# Substitutions in an antibody Fv against ribosome-binding factor A

Target, ribosome-binding factor A (Terrabacteria group): MPKSYRKERLNELFWQEINSIVLYELSDPRVVDVGVTTVNVAPDLATARVFITPLYSDVDIKSVLKGLNAAQGYIRSQLARRIKIRHIPELVFKIDNIYLEAQRVDAILDALPSTDQTLSPEGEEGSIRV

Starting Fv, each chain numbered sequentially: VH: EVQLVESGGGLVQPGGSLRLSCAASGFTISSYIIHWVRQAPGKGLEWVAAIYTRRGATYYADSVKGRFTISADTSKNTAYLQMNSLRAEDTAVYYCSRSDRYSGLDVWGQGTLVTVSS VL: DIQMTQSPSSLSASVGDRVTITCRASQDIDDVLAWYQQKPGKAPKLLIYSADSLQSGVPSRFSGSRSGTDFTLTISSLQPEDFATYYCQQYFVFSFTFGQGTKVEIK

A model of the two together, with the target as the first chain:
Amino acid sequence: MPKSYRKERLNELFWQEINSIVLYELSDPRVVDVGVTTVNVAPDLATARVFITPLYSDVDIKSVLKGLNAAQGYIRSQLARRIKIRHIPELVFKIDNIYLEAQRVDAILDALPSTDQTLSPEGEEGSIRV
Amino acid sequence: EVQLVESGGGLVQPGGSLRLSCAASGFTISSYIIHWVRQAPGKGLEWVAAIYTRRGATYYADSVKGRFTISADTSKNTAYLQMNSLRAEDTAVYYCSRSDRYSGLDVWGQGTLVTVSS
Amino acid sequence: DIQMTQSPSSLSASVGDRVTITCRASQDIDDVLAWYQQKPGKAPKLLIYSADSLQSGVPSRFSGSRSGTDFTLTISSLQPEDFATYYCQQYFVFSFTFGQGTKVEIK
């Protein structure tokens, strides 16, 4: 039978769950205003690269990585409850500098009331979303 | 002067409802996370709920989920706690407080007493 | 939820004494811990944040330290205005949780 976890589906599932944890469960001031742009799970499931963007210009990028690394145990524990696989990969956090300017503009626009949004790659027409 | 002022406390019967207000002055609530923390008579501090309007996020302690709703009106610089289905164990002084990205709860109001008694 | 176990629950001390209060987190919270002072009938007051950073306006006789998941508040020379209840609090993940408090009384 075909594999139950294709790489692209696994990346999307990890993105969904990690982004939710970072946005809504972590309260450490170092990481309150960051989001996850993409996740790339290694083929052997040993590691997952997690790309992070600050949501606002006043976020201290250096402290973000420190705070996320401090939260790795918590995040992996929550993922183990939510994703049914044998091994939760080690998370390697990276700042998404290439996406930062475009995603930051989109995130600001998405946070405003009654904004006319440009769609992310998978959503409605013409914008990028977090 | 940075200040938080709670109001709306009072006596209510079990199963009743009450709405607390937290008026902020000297700062804009949208720049901070606003919290409610309660303290039953003679007891310790218990965190209840928080709102971060910058992201539209709300957070609740398990003991109040489904019964309490935190909200804010940024045009009035005021946060609210709607308390429904009140129980005797909700009797407490309710404090409003704030946090920023650098510290814990750095500003507190004076508290407002909620008594739930039949 | 992350449990914060505070000890002792009360202590008696004299003016000038060195006072130590401890707080243990049930899991790793890095240094994302605060200490508060509360006097009867008053709101809590932030003393220490980030485990060891002194809040503006707080006397330098207050200090905080961390060893793993164990956190300590120290008052180097107790003053009459320091008789109060002290709470630790983690703000690493929601829900925020407090220790049960330590009442510091005059001997």
């Amino acid at each position: 039978m075909p594999k139950s976890y294709r790489k692209e589906r696994l990346n999307e599932l990890f993105w969904q769950e990690i982004n939710s944890i970072v946005l809504y469960e972590l309260s450490d001031p170092r990481v309150v205003d960051v989001g996850v742009t993409t996740v790339n799970v290694a083929p052997d499931l040993a590691t997952a690269r997690v790309f992070i963007t600050p949501l606002y210009s006043d976020v201290d990028i250096k402290s973000v990585l420190k705070g996320l690394n401090a939260a790795q145990g918590y995040i992996r524990s929550q993922l183990a409850r939510r994703i049914k696989i044998r091994h939760i990969p080690e998370l390697v956090f990276k700042i998404d500098n290439i996406y930062l300017e475009a995603q930051r503009v989109d995130a600001i626009l998405d946070a405003l009331p009654s904004t006319d949004q440009t769609l992310s790659p998978e959503g409605e027409e013409g914008s990028i979303r977090v | 002067e940075v200040q938080l002022v709670e109001s709306g406390g009072g006596l209510v019967q079990p199963g009743g409802s009450l709405r607390l207000s937290c008026a902020a002055s000297g700062f804009t609530i949208s720049s901070y996370i606003i919290h409610w923390v309660r303290q039953a008579p003679g007891k310790g501090l218990e965190w209840v709920a928080a709102i971060y309007t910058r992201r539209g996020a709300t957070y609740y302690a398990d003991s109040v989920k489904g019964r309490f709703t935190i909200s804010a009106d940024t045009s009035k610089n005021t946060a609210y706690l709607q308390m429904n289905s009140l129980r005797a164990e909700d009797t407490a002084v309710y404090y409003c407080s704030r946090s920023d990205r650098y510290s814990g709860l750095d500003v507190w109001g004076q508290g407002t007493l909620v008594t739930v008694s039949s | 939820d992350i449990q914060m176990t505070q000890s002792p629950s009360s202590l008696s001390a004299s003016v000038g004494d060195r006072v130590t209060i401890t707080c243990r987190a049930s899991q790793d919270i890095d240094d994302v811990l605060a200490w508060y002072q509360q006097k009867p009938g008053k709101a809590p007051k932030l003393l220490i944040y980030s485990a060891d950073s002194l809040q503006s306006g707080v006397p330098s006789r207050f200090s905080g330290s961390r060893s793993g998941t164990d956190f300590t508040l120290t008052i180097s020379s107790l003053q009459p205005e320091d008789f109060a209840t002290y709470y630790c609090q983690q703000y690493f993940v929601f829900s925020f949780t407090f220790g049960q408090g330590t009442k510091v009384e005059i001997k």

All structures and effects described here are computed, not measured by experiment.

## Heavy-chain loops

Step 1 changes heavy Tyr52 to Glu in CDR-H2, and the variant is predicted to bind far worse than the starting design. The tyrosine packs against target Val32 and Asp33 and hydrogen-bonds to Asp33. Glutamate yields no reliable model of the complex, probably because it removes the ring and brings negative charge next to an aspartate.

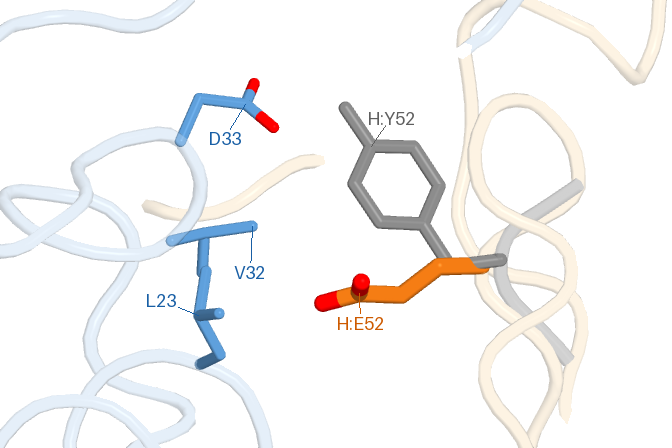
Heavy Tyr52 to Glu overlaid on the earlier pose near target Leu23, Val32 and Asp33, with the old side chain gray, the new one orange and target residues blue. The close-ups each come from a single predicted structure, whose polar contacts are dashed; the discussion ignores those that don't recur across predictions.

Step 2 combines heavy Ile33 to Tyr in CDR-H1 with heavy Arg101 to Lys in CDR-H3, for a predicted gain in affinity. The larger tyrosine rests on target Val32, which isoleucine only grazes. Lysine keeps the salt bridges to target Asp33 and Asp58 but loses arginine's packing on Pro29 and Asp33. The binder shifts, and heavy Arg55 also pairs with target Asp33. Neither substitution can be credited alone, and both enter the current lead.

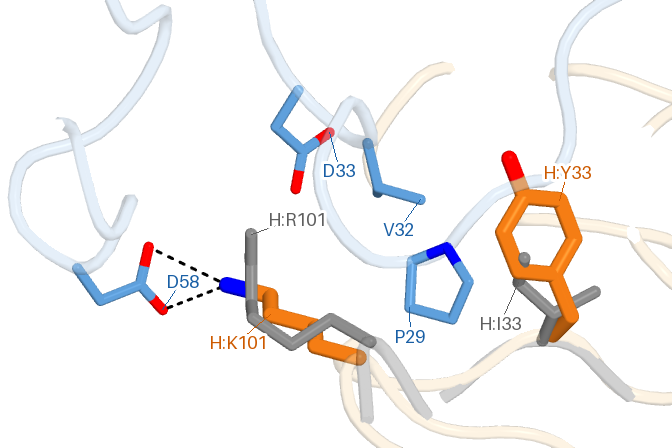
Heavy Ile33 to Tyr and Arg101 to Lys, with the old binder overlaid on the new pose, near target Pro29, Val32, Asp33 and Asp58.

In step 3, the heavy Arg55 to Asn variant (CDR-H2) outperforms the current lead in the prediction and replaces it. Arginine packs on target Leu23, hydrogen-bonds to its backbone and forms a salt bridge with Asp33, whereas asparagine makes no lasting contact. These losses do not explain the gain, though the accompanying shift in pose may contribute.

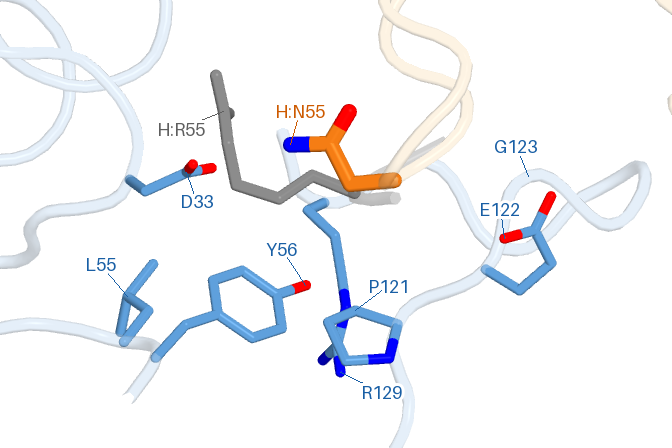
Heavy Arg55 to Asn, with target Asp33, Leu55 and Tyr56 among the residues drawn.

Step 4, heavy Tyr59 to Phe in CDR-H2, is computed to be about level with the current lead, which stays. Although the pose moves, either ring packs on target Tyr24, suggesting that the hydroxyl adds little.

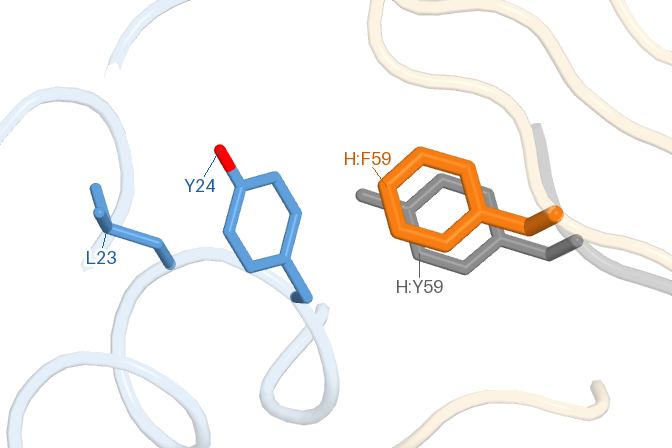
Heavy Tyr59 to Phe beside target Leu23 and Tyr24.

Step 5 applies heavy Tyr52 to Arg and heavy Asn55 to Ile, and binding is expected to be reduced. Arg52 still packs on target Val32 but trades the packing and hydrogen bond at Asp33 for a salt bridge. Ile55 only brushes target Leu23, Tyr24 and Asp33. In the shifted pose, heavy Arg54 gains a backbone hydrogen bond to target Tyr56, and heavy Lys101 bonds to the backbone of target Asp58. Losing the ring may outweigh these additions, but the substitutions are not separated, and neither is kept.

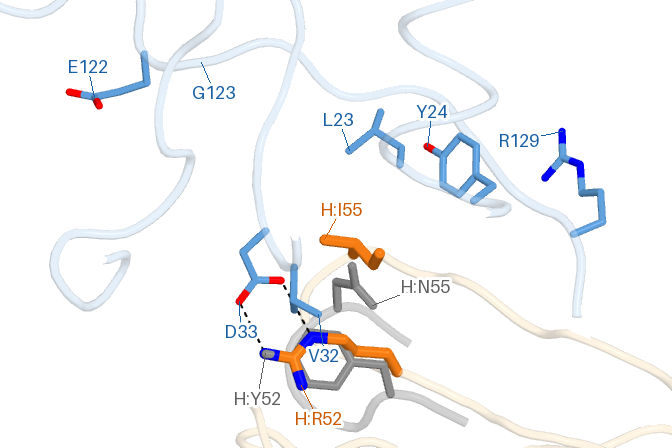
Heavy Tyr52 to Arg and Asn55 to Ile near target Leu23, Tyr24, Val32 and Asp33.

## CDR-L3 and the heavy-chain contacts

With light Tyr91 to Asn in CDR-L3, the step 6 variant is predicted to bind worse and is set aside. Asparagine retains the backbone hydrogen bond to target Ser27 but loses the main-chain bond with Asp28 and the packing on Pro29. Heavy Lys101 meets that proline as the pose adjusts, apparently without compensating. Proline offers a nonpolar face that likely suits an aromatic ring better than a small amide.

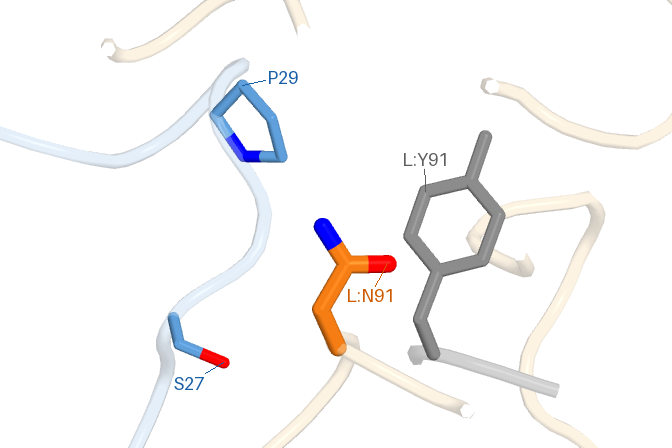
Light Tyr91 to Asn beside target Ser27 and Pro29.

Step 7, heavy Lys101 to Asn, gives a large predicted loss of affinity, with no dependable pose. In the current lead, the lysine only skims target Pro29, Arg30, Asp33, Asp58 and Val59, so direct contacts hardly account for the drop. A long, positive side chain may matter near these aspartates even without a steady salt bridge.

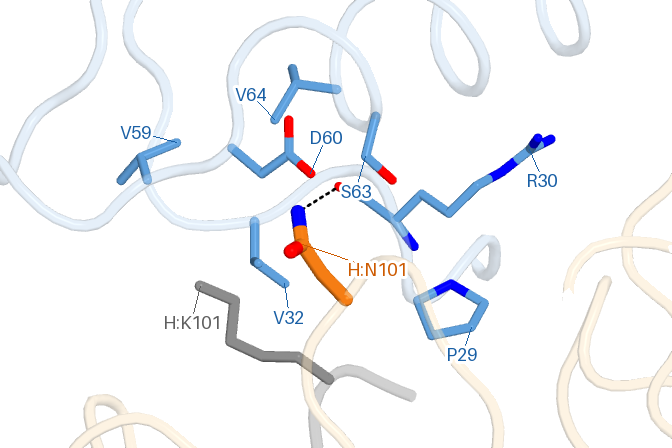
Heavy Lys101 to Asn, with target Pro29, Arg30, Val32, Val59 and Asp60 among the residues drawn.

In step 8, the heavy Arg54 to Phe variant (CDR-H2) performs far worse than the current lead in the model and cannot be placed with confidence. Arginine packs on target Asp33 and Tyr56 and forms salt bridges with Asp33 and Asp58. A bulky, nonpolar ring may be hard to accommodate beside those carboxylates, particularly with no charge supplied in return.

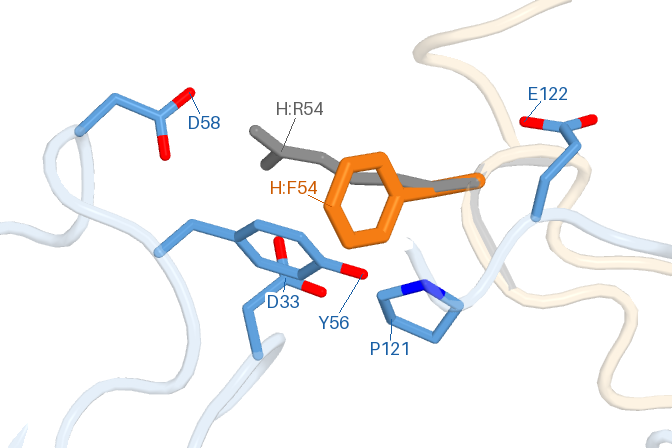
Heavy Arg54 to Phe overlaid on the earlier pose near target Asp33, Tyr56 and Asp58.

Step 9, light Phe94 to Leu in CDR-L3, falls below the current lead in the calculation. Phenylalanine packs on target Ser27 while its main chain bonds to that of Glu25. Leucine instead makes a main-chain bond with Ser27 and packs on Pro29. The ring may therefore help hold CDR-L3 in a better alignment along the target loop.

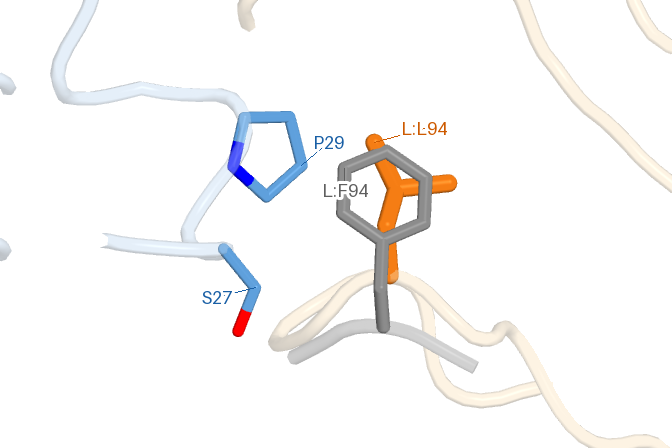
Light Phe94 to Leu, with the old binder overlaid on the new pose, near target Ser27 and Pro29.

Step 10 introduces heavy Tyr59 to Met, and predicted binding is sharply reduced. No trustworthy pose remains to replace the one in which tyrosine packs on target Tyr24. Since phenylalanine is tolerated, this contact seems to need a flat aromatic surface, which flexible methionine lacks.

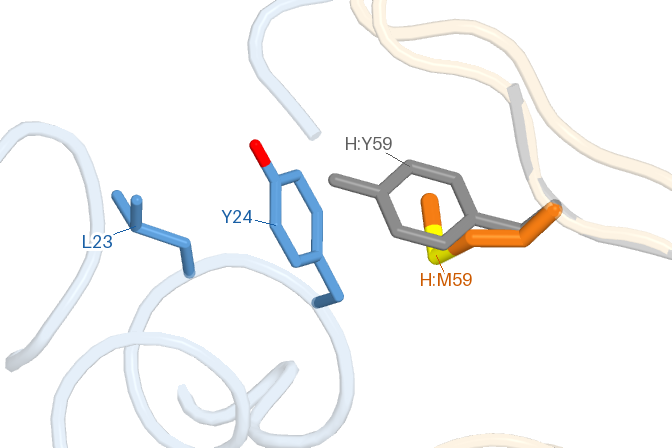
Heavy Tyr59 to Met overlaid on the earlier pose near target Leu23 and Tyr24.

In step 11, heavy Tyr33 to Asp leaves a binder expected to bind far worse, with an uncertain placement. Tyrosine covers target Val32, and the original isoleucine is at least nonpolar. Aspartate probably fails because it sets a short, charged group against a hydrophobic side chain in an already acidic region.

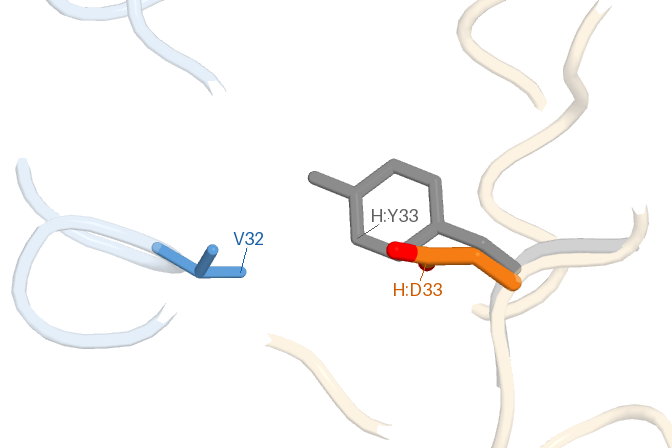
Heavy Tyr33 to Asp overlaid on the earlier pose beside target Val32.

Step 12, light Phe96 to Leu in CDR-L3, brings a predicted affinity gain and becomes the current lead. Phenylalanine packs on target Ser27, while leucine scarcely reaches it. The pose shifts, and light Phe94 gains packing on target Leu26. The smaller side chain may give the neighboring residues room to settle against the target.

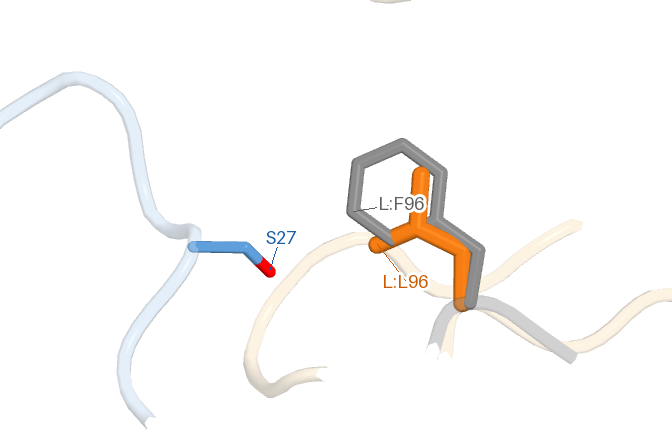
Light Phe96 to Leu beside target Ser27.

## Contacts around the target loop

In step 13, the variant with heavy Arg54 to Pro and heavy Tyr102 to Arg (CDR-H3) is modelled as roughly on par with the current lead and is not adopted. Proline gives up the salt bridges to target Asp33 and Asp58 and the packing on Tyr56. Either residue at heavy position 102 only grazes target Pro29. Heavy Lys101 gains packing on target Val32 as heavy Tyr52 loses it.

The Arg54 salt bridges are thus dispensable in this combination. Proline may fit where phenylalanine does not, or Arg102 may restore useful positive charge, and the paired change cannot distinguish these explanations.

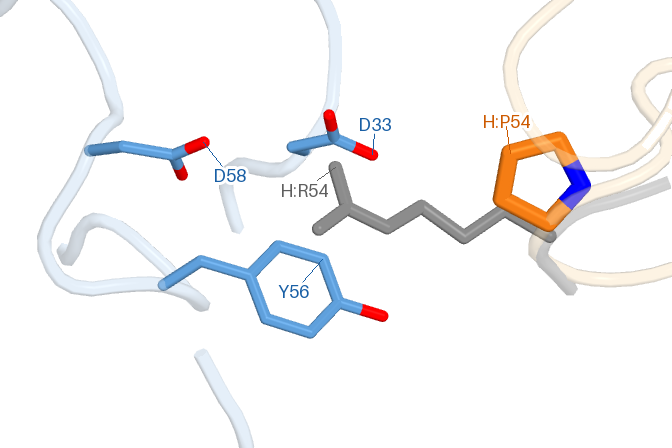
Heavy Arg54 to Pro near target Asp33, Tyr56 and Asp58.

Step 14, light Phe92 to Met in CDR-L3, is computed to lie above the current lead and is carried forward. Packing moves from target Ala70 and Ala71 to Ala71 and Tyr74, suggesting that the flexible side chain fits this helix better. The backbone bonds to target Ser27 persist, while the one with Asp28 is lost, as is the salt bridge between light Asp30 and target Arg30. Heavy Tyr33 and Ser99 now pack on target Pro29, and heavy Lys101 makes a main-chain bond with target Arg30, so the benefit may extend across both chains.

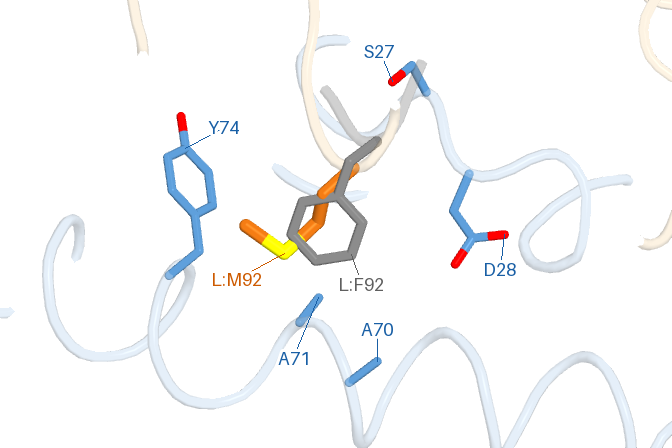
Light Phe92 to Met near target Ser27, Asp28, Ala70, Ala71 and Tyr74.

Step 15 makes the CDR-L1 substitution light Asp30 to Arg, and predicted binding is roughly maintained, so the current lead stands. Both residues pack on target Ala70, and the aspartate has no salt bridge left to lose, which may explain why charge reversal is tolerated. Heavy Lys101 gains packing on target Val32 and a salt bridge with Asp33, without a clear benefit.

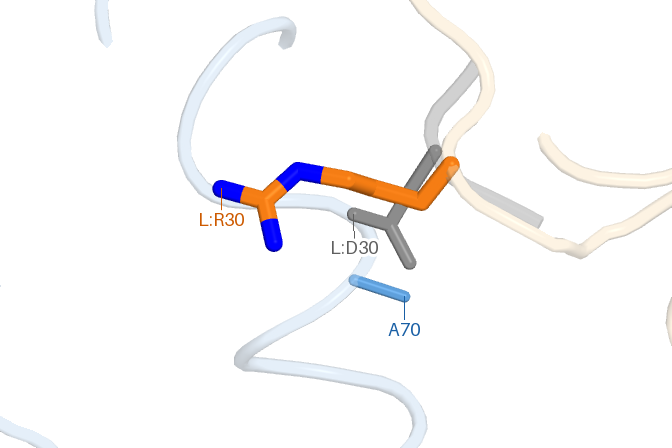
Light Asp30 to Arg beside target Ala70.

With heavy Tyr52 to Trp, the step 16 variant is expected to bind about as well as the current lead and does not replace it. Tryptophan preserves the packing on target Val32 and Asp33 and the hydrogen bond to Asp33, although heavy Arg54 stops packing on that aspartate. An aromatic ring bearing a hydrogen-bond donor appears sufficient here.

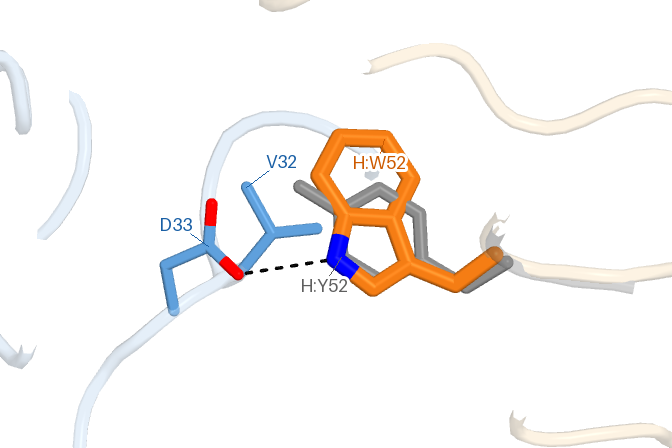
Heavy Tyr52 to Trp beside target Val32 and Asp33.

## The complete interface

The best design comes from step 14 and carries heavy Ile33 to Tyr, Arg55 to Asn and Arg101 to Lys, with light Phe92 to Met and Phe96 to Leu. Its interface is confidently modelled, and it is predicted to bind far better than the starting Fv.

Final Fv: VH: EVQLVESGGGLVQPGGSLRLSCAASGFTISSYYIHWVRQAPGKGLEWVAAIYTRNGATYYADSVKGRFTISADTSKNTAYLQMNSLRAEDTAVYYCSRSDKYSGLDVWGQGTLVTVSS VL: DIQMTQSPSSLSASVGDRVTITCRASQDIDDVLAWYQQKPGKAPKLLIYSADSLQSGVPSRFSGSRSGTDFTLTISSLQPEDFATYYCQQYMVFSLTFGQGTKVEIK

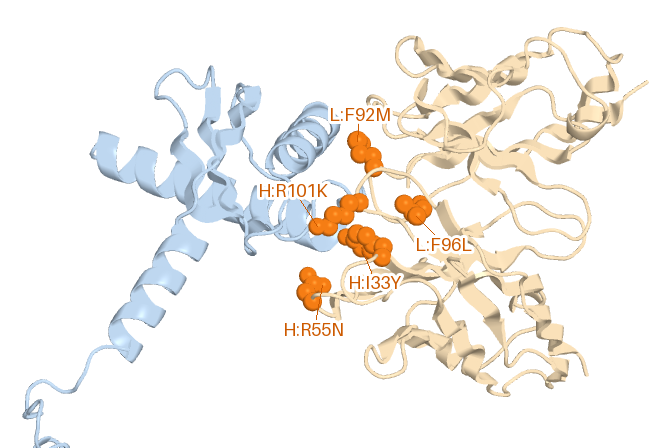
The final complex, with the target pale blue, the binder pale orange and side chains that differ from the start as orange spheres.

The predictions favor a binder that follows target Glu25 to Asp28 with backbone hydrogen bonds from light residues 91 to 94 and covers the nearby nonpolar surfaces. In the light chain, this means Tyr91 on target Pro29, Phe94 on target Leu26 and Ser27, Met92 against target Ala71 and Tyr74, and the smaller leucine at position 96. Light position 30 accepts either charge.

In the heavy chain, they favor Tyr33 over target Pro29 and Val32, Tyr or Trp at 52 against target Val32 and Asp33, and Tyr or Phe at 59 against target Tyr24. A long, positive residue suits heavy 101, and Arg54 complements target Asp33 and Asp58, though it is replaceable in at least one combination. Heavy 55 does better as asparagine than as arginine, despite making no steady contact.

The predictions most strongly disfavor acidic residues at heavy 33 and 52, Phe at heavy 54, Met at heavy 59 and Asn at heavy 101. To a lesser degree, they disfavor trading the rings at light 91 and 94 for Asn and Leu, respectively.